Engineer: The starting design is a nanobody against a glycosyltransferase from Alphaproteobacteria.

Target sequence: MRHLVILAKAPHLGAVKCRLGRDIGSLAALQFYERNLRLTLRRLSRDRRWRTSLAITGAPTRWSNITPRNVQIMEQGHGDLGDRMRRVMEAMPSGPVIIIGSDIPNISHHDIYNAFSELGRTDMVLGPALDGGFWLIGEARRRPLPPIFKNVRWSSQYTLKDTLDNLDYRHTYSFIRKLLDVDDGKSYDIWRKTNKKYNL

Starting nanobody: EVQLVESGGGLVQPGGSLRLSCVGSGRSLSTYNMGWYRQAPGQEPEFLARITKRGTTNYADSVKGRFTISRDLAKSTVYLQMDYLKPEDTAVYYCNAISVELADQAWGQGTQVTVSS

Backbone model:
């Protein structure tokens, strides 16, 4: 079985998109976050080629309003992003696992299917973000990987490179298309100009 | 974007040799790590050899000493010299180009190698 996990924070004022909130206002940032998360969950959870889970931080009582009934909710737990992603991957039943963030508008069924297709050929797949991070990471889980999140500079232009530097030549990886994550006013303006019908 | 085309596959007897070519277009191969992979029907893909953008080579244990990866950047071509071929080398062989700096990747379409008596 193929497993898709979406990482998210509970959509409270001041709890999400703090940088974006400073640029466009905290209510607008919250509305953007919640709308994008809701649309992404509904769009991706309808595809029967994989099972969709939502891995959360924050208060669970807010999640029932935006979470489809067929989406299983789980906790990310403690630690840095690498710790949380490791825990989420290890909690999944057997088969390939893909993790995506909640900051990426316009993720399609094709993006997720293409990522699973790459995992038929390689041990890992990554979706590069324009800022030097990744919006998607997946593992085929046919064999163990080394600790891929050791010494990663999170939230930096080096996040992707540091992650891949933990692999040696015996483990393979592939890329899918780059996407823009929306985390400040500048990236929000770029998104708005290319996606007029989804203005917030 | 870089595009890759493999050639040089075919039928060969055990103990024979083949040279595969992978021609790149669209971008210079000088910024890419290049690799060769193979896949037999019903099996997982297998890494064979890599040549980094700096010229360092690495080989899978299964082919070390028999296969040699090389490149000619002026011709935008990567080669896999395969010697002492065995029936278990029968597979489709794929060329791969990947750049972390560009976050860019390409696979070729593959070329069939068949080793049988």
């Amino acid at each position: 079985m193929r497993h898709l996990v979406i990482l998210a924070k509970a959509p409270h004022l001041g709890a999400v998109k703090c940088r974006l909130g400073r640029d466009i206002g905290s209510l607008a940032a919250l509305q953007f976050y919640e709308r994008n998360l809701r649309l992404t969950l509904r769009r991706l959870s309808r595809d029967r080629r994989w099972r969709t889970s939502l891995a959360i931080t924050g208060a669970p009582t807010r999640w029932s309003n935006i979470t489809p009934r067929n989406v299983q909710i789980m906790e990310q737990g403690h630690g840095d992003l690498g710790d949380r992603m490791r825990r989420v991957m290890e909690a999944m039943p057997s088969g390939p696992v893909i993790i995506i963030g909640s900051d990426i508008p316009n993720i399609s069924h094709h993006d997720i299917y293409n990522a699973f297709s790459e995992l038929g050929r390689t041990d890992m797949v990554l979706g590069p973000a324009l800022d030097g991070g990744f919006w998607l990471i997946g593992e085929a889980r046919r064999r163990p990987l080394p600790p891929i999140f050791k010494n990663v500079r999170w939230s930096s232009q080096y996040t992707l490179k540091d992650t891949l530097d933990n692999l040696d030549y015996r483990h393979t990886y592939s890329f899918i298309r780059k996407l823009l994550d929306v985390d400040d006013g500048k990236s929000y303006d770029i998104w708005r100009k290319t996606n007029k019908k989804y203005n917030l | 974007e870089v595009q890759l085309v493999e050639s040089g596959g075919g039928l060969v007897q055990p103990g024979g040799s083949l040279r595969l070519s992978c021609v790149g277009s669209g971008r210079s191969l000088s910024t890419y790590n290049m690799g060769w992979y193979r896949q037999a029907p019903g099996q997982e893909p297998e890494f064979l050899a890599r040549i980094t953008k700096r010229g360092t080579t690495n080989y899978a244990d299964s082919v070390k000493g028999r296969f040699t990866i090389s490149r000619d950047l002026a011709k935008s071509t990567v080669y896999l010299q395969m010697d002492y071929l065995k029936p278990e080398d029968t597979a489709v062989y794929y060329c791969n180009a990947i750049s972390v700096e560009l976050a860019d990747q390409a696979w070729g379409q593959g070329t069939q190698v068949t080793v049988s008596s």

How does it sit?

Analyst: All structures and binding outcomes here are computed, not measured. Numbering is sequential along each chain, not an antibody scheme. The binder's CDR3 lies along the target strand containing Tyr173, Ser174 and Phe175, and reaches the helix bearing Lys161 and Leu164. Binder residues Phe47, Arg50 and Asn58 gather around target Tyr169. In the framework, Glu44 forms a salt bridge with target Arg142, and Trp107 rests against target Arg121 and Thr122.

Engineer: What happens in the first trial, p.Val100Asp?

Analyst: It scores far below the starting design. Binder Val100 packs against target Lys161, Leu164 and Tyr173, whereas the variant has no reliable pose. Burying a carboxylate against these largely nonpolar surfaces probably costs more than the nearby lysine repays.

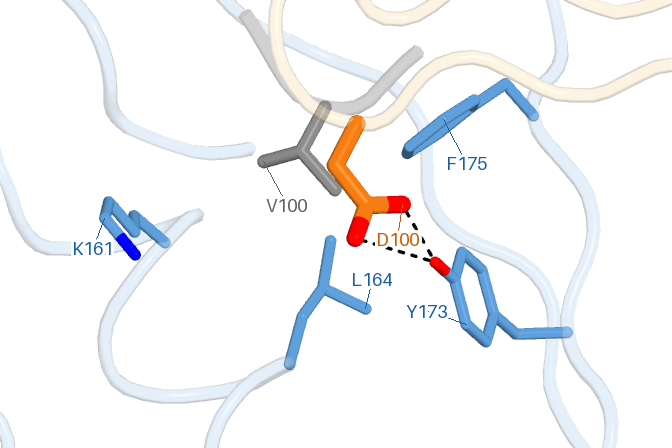
Binder p.Val100Asp near target Lys161, Leu164 and Tyr173, with the old side chain gray, the new one orange and target residues blue. Each close-up shows one of several predicted models, with close polar atoms joined by dashes; the text goes by what most predictions agree on, which may be fewer bonds.

Engineer: And p.Asn58Phe/p.Gln105Leu?

Analyst: The pair is predicted to destabilize the complex severely. Originally, binder Asn58 touches target Tyr169, and Gln105 lies against target Ser174 and Phe175. With both amides replaced by hydrophobic groups, the placement becomes uncertain. Either mutation could be responsible.

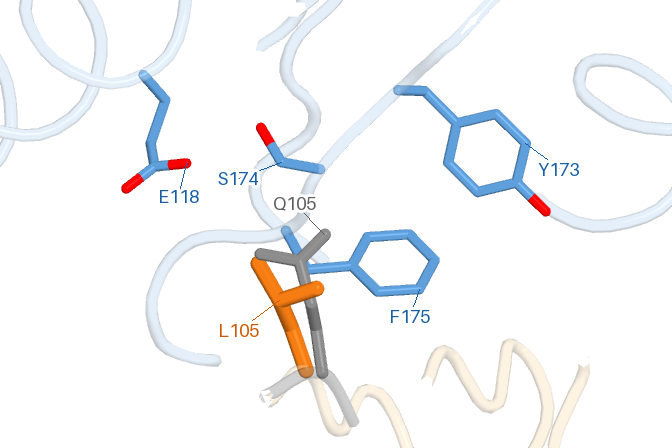
Binder p.Gln105Leu beside target Glu118, Tyr173, Ser174 and Phe175.

Engineer: What about p.Gln105Ser alone?

Analyst: The modelled interaction gets stronger, and this becomes the incumbent, the best design so far. Serine keeps the contact with target Ser174 and trades packing on Phe175 for a hydrogen bond to its backbone. Binder Trp107 gains a hydrogen bond to Ser174, though Ile98 loses contact with Phe175. A short polar side chain may let the binder settle against the strand.

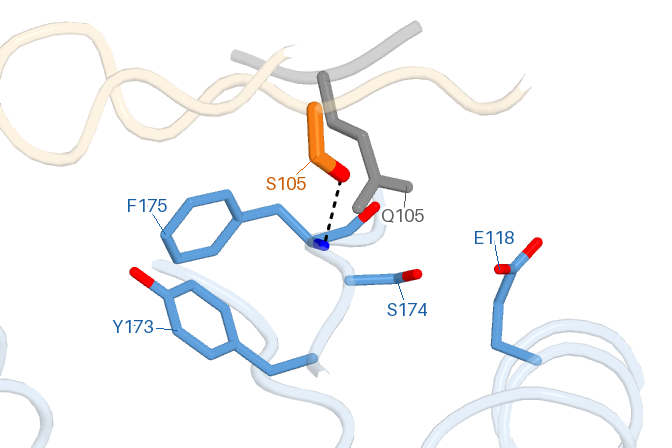
Binder p.Gln105Ser beside target Glu118, Tyr173, Ser174 and Phe175.

Engineer: How does p.Ser99Val do in CDR3?

Analyst: It underperforms the incumbent in silico. Serine and valine both only graze target Phe175, and binder Ala103 gains packing on that ring. The contacts don't explain the decline.

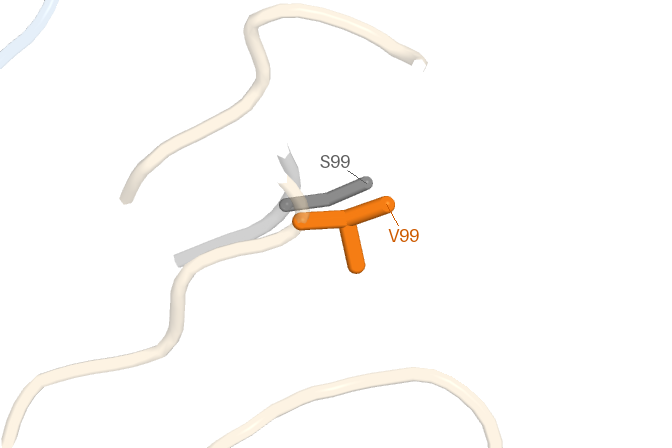
Binder p.Ser99Val, with no target residue close enough to draw.

Engineer: What comes of p.Tyr59Phe/p.Ala103Arg?

Analyst: This variant is predicted to bind more weakly. Binder position 59 goes from no lasting contact to brushing target Tyr169. Arg103 keeps alanine's contact with target Pro128, reaches Leu160 and Lys178, and hydrogen-bonds to the Ala129 backbone. A positive charge beside Lys178 might offset those gains, but the two mutations can't be separated.

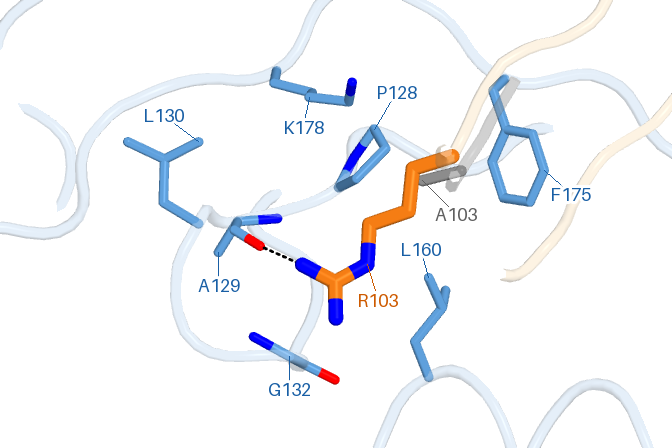
Binder p.Ala103Arg among target residues including Pro128, Ala129, Leu160 and Lys178.

Engineer: And p.Asn58Asp, in CDR2?

Analyst: It scores above the incumbent and replaces it, so Asp58 joins Ser105. Asparagine packs against target Tyr169, while aspartate hardly reaches it, so contacts don't account for the gain. The negative charge may suit a neighborhood that includes the binder's own Arg50, though that is conjecture.

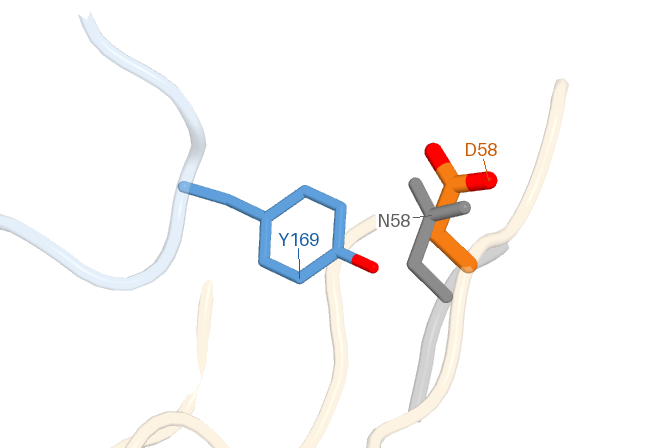
Binder p.Asn58Asp next to target Tyr169.

Engineer: What does p.Ser105Tyr do?

Analyst: The modelled interaction gets much weaker. Binder Ser105 hydrogen-bonds to the target's Phe175 backbone, and with tyrosine no dependable arrangement emerges. Tyrosine also has a hydroxyl, but at the end of a bulky ring, probably too far out to make that bond.

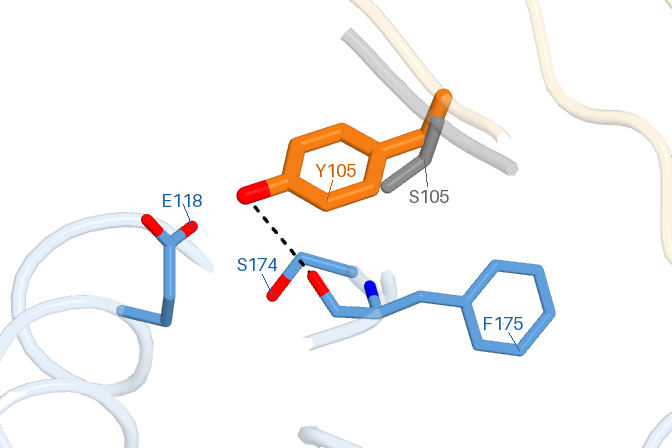
Binder p.Ser105Tyr beside target Glu118, Ser174 and Phe175.

Engineer: How about p.Ser99Tyr?

Analyst: It scores far below the incumbent. Like serine, the ring only skims target Phe175. Elsewhere, binder Val100 loses target Lys161, Glu44 loses its packing on target Arg143, and Pro45 loses its backbone hydrogen bond to that arginine. Such scattered losses suggest a shift in the loop or the whole binder.

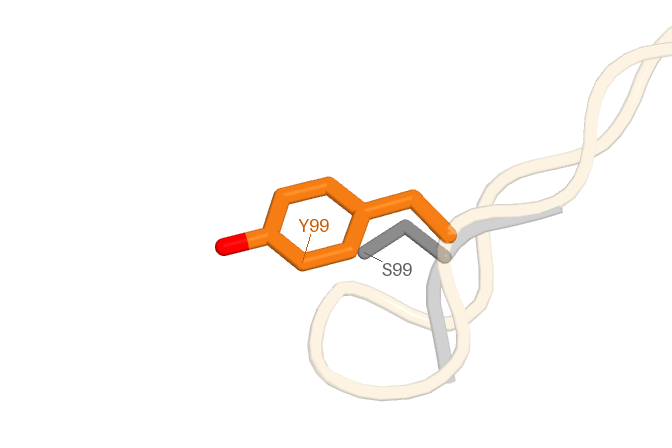
Binder p.Ser99Tyr, with no target residue within drawing range.

Engineer: What is the outcome for p.Val100Trp?

Analyst: Much weaker binding is predicted. Binder Val100 nestles against target Lys161 and Leu164, but the tryptophan variant can't be placed with confidence. Taken with the aspartate result, this suggests a site that needs a side chain both nonpolar and compact.

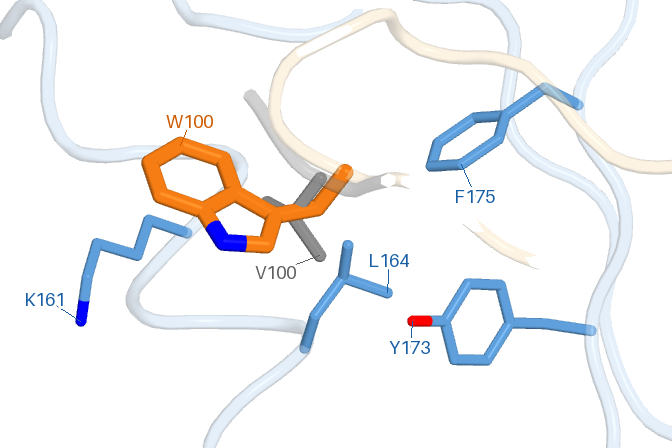
Binder p.Val100Trp near target Lys161, Leu164, Tyr173 and Phe175.

Engineer: And p.Ile98Phe/p.Ala103Val together?

Analyst: They underperform heavily in silico. In the incumbent, binder Ile98 rests on target Tyr173 and Ala103 on target Pro128; the variant has no trustworthy pose. Both mutations add bulk at existing contacts, so crowding is plausible, though neither can be singled out.

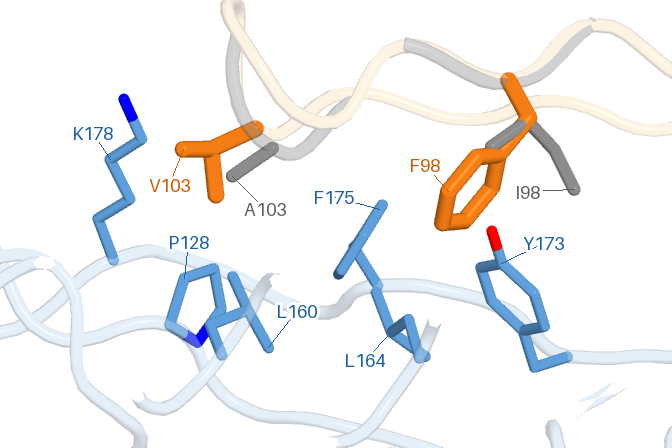
Binder p.Ile98Phe/p.Ala103Val laid onto the earlier design's pose, near target Pro128, Tyr173 and Phe175.

Engineer: What about p.Arg50Val/p.Asp58Thr?

Analyst: The pair is predicted to stabilize the complex, and it is carried forward with Ser105 as the new incumbent. Binder Val50 packs on target Tyr169 as arginine did, and Thr58 makes fuller contact with it than aspartate. Short, branched, uncharged side chains may cradle the ring well. Opposite charges also leave together, and the credit can't be divided.

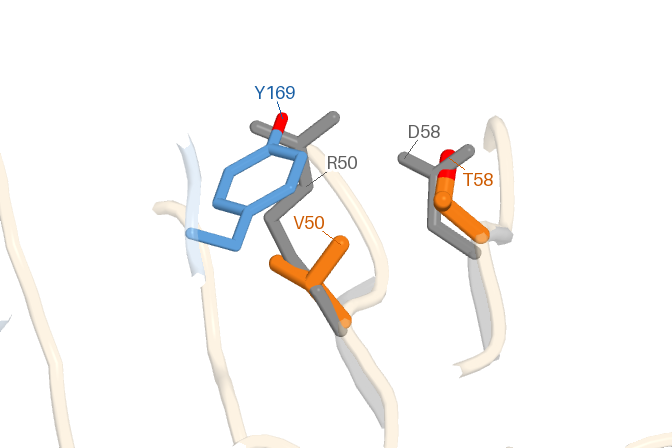
Binder p.Arg50Val/p.Asp58Thr around target Tyr169.

Engineer: How does p.Thr31Ser/p.Asp104Ala compare?

Analyst: It scores about level with the incumbent, which stays. Binder position 31, in CDR1, has no consistent target contact either way, and position 104 remains at the fringe of target Phe175. Binder Leu102 gains a backbone hydrogen bond to target Lys178, without evident benefit.

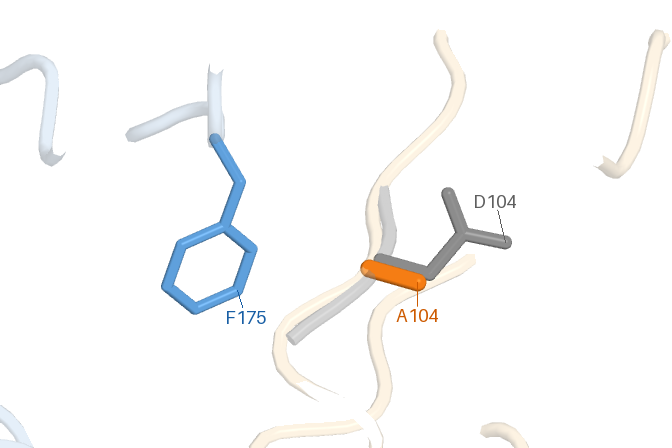
Binder p.Asp104Ala near target Phe175.

Engineer: And p.Ser99Trp/p.Leu102Arg?

Analyst: The modelled interaction weakens sharply. Beforehand, binder Ser99 and Leu102 make only glancing contact with target Phe175 and Lys178, respectively. Afterward, the pose is unresolved. Tryptophan might disturb the loop, or arginine might repel the lysine; this trial can't distinguish them.

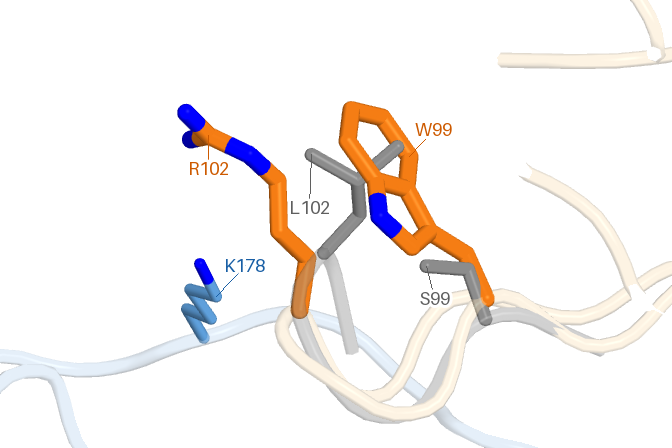
Binder p.Ser99Trp/p.Leu102Arg laid onto the earlier design's pose, near target Lys178.

Engineer: What does p.Ile98Pro give?

Analyst: It is predicted to destabilize the complex greatly. Binder Ile98 lies against target Tyr173, and the proline variant finds no convincing position. Proline shortens the side chain's reach, removes a backbone NH and restricts the chain, any of which could upset the base of CDR3.

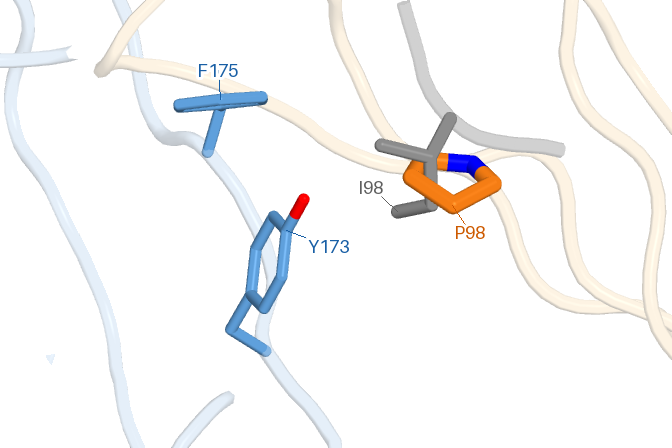
Binder p.Ile98Pro laid onto the earlier design's pose, beside target Tyr173 and Phe175.

Engineer: And p.Ile98Met at the same position?

Analyst: Methionine scores below the incumbent. It keeps isoleucine's contact with target Tyr173 and adds Phe175, but binder Thr58 loses its packing on target Tyr169. Isoleucine's stiffer, branched shape may hold the overall arrangement better than a longer, flexible chain.

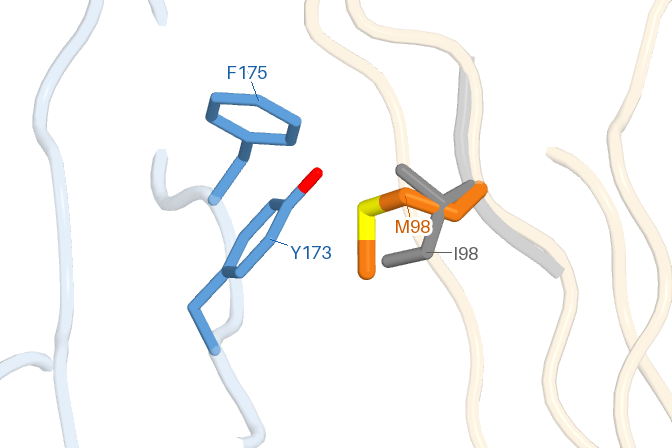
Binder p.Ile98Met beside target Tyr173 and Phe175.

Engineer: What about p.Asp104Ala by itself?

Analyst: Predicted binding is essentially unchanged, and the incumbent keeps Asp104. Both side chains only brush target Phe175, so the charge here seems to contribute little.

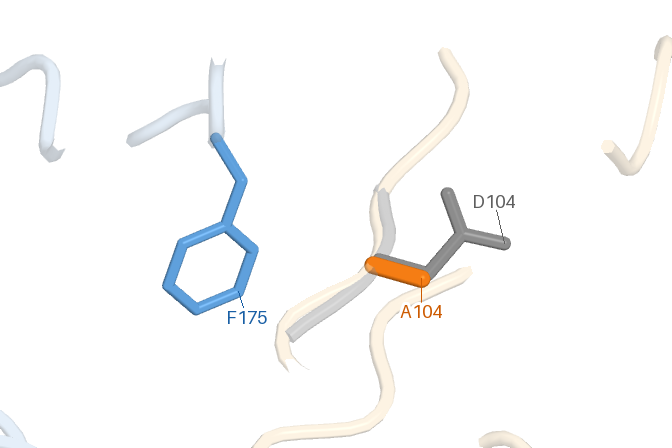
Binder p.Asp104Ala alone, near target Phe175.

Engineer: How does p.Ser99Thr fare?

Analyst: It underperforms by a wide margin in silico. Serine's faint contact with target Phe175 gives way to an uncertain pose, although threonine keeps the hydroxyl and adds only a methyl. Contacts don't explain this. Every replacement tried here is larger than serine, so the loop's own shape may depend on a small residue.

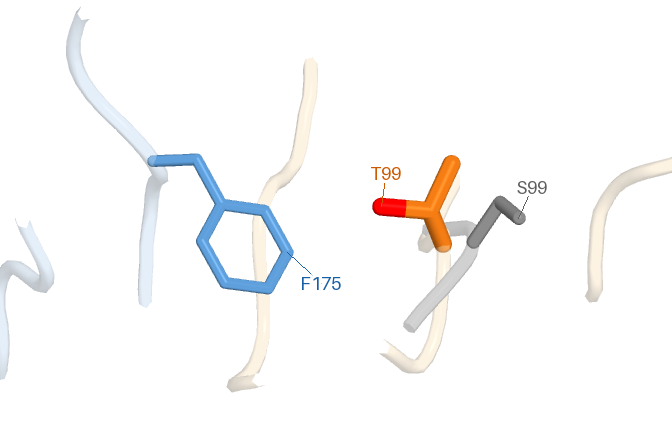
Binder p.Ser99Thr laid onto the earlier design's pose, near target Phe175.

Engineer: Which design comes out best overall?

Analyst: The one carrying p.Arg50Val/p.Asn58Thr/p.Gln105Ser. It is predicted to bind much more tightly than the starting design, and its interface is modelled with confidence.

Final sequence: EVQLVESGGGLVQPGGSLRLSCVGSGRSLSTYNMGWYRQAPGQEPEFLAVITKRGTTTYADSVKGRFTISRDLAKSTVYLQMDYLKPEDTAVYYCNAISVELADSAWGQGTQVTVSS

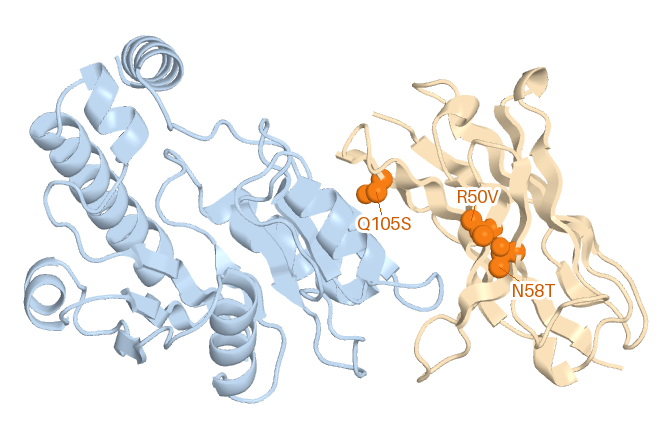
The whole final complex, with the target pale blue, the binder pale orange and side chains that differ from the start as orange spheres.

Engineer: So what does this target want from a binder?

Analyst: Along the target strand, the predictions favor a small polar residue at binder position 105, where serine hydrogen-bonds to the Phe175 backbone. They favor isoleucine at 98 against target Tyr173, and compact, nonpolar valine at 100 against target Lys161 and Leu164. Alanine at 103 fits against target Pro128 and Phe175, though its replacements appear only in pairs. Around target Tyr169, they favor Val50 and Thr58 together, alongside Phe47.

The binder's framework supplies much of the remaining contact, although no trial varies those residues. Tyr37 hydrogen-bonds to the target's Tyr169 backbone, Glu44 pairs with target Arg142, and Trp107 packs on Arg121, Thr122 and Thr172 while hydrogen-bonding to Ser174. The backbones of binder Pro45 and Gly108 bond to target Arg143 and Arg121, respectively.

Binder positions 31 and 104 appear tolerant of the changes tried. The predictions argue against aspartate or tryptophan at 100, tyrosine at 105, proline or methionine at 98, and enlarging Ser99, even though it hardly meets the target. Overall, they favor modest side chains that fit closely over larger ones that reach for extra contacts.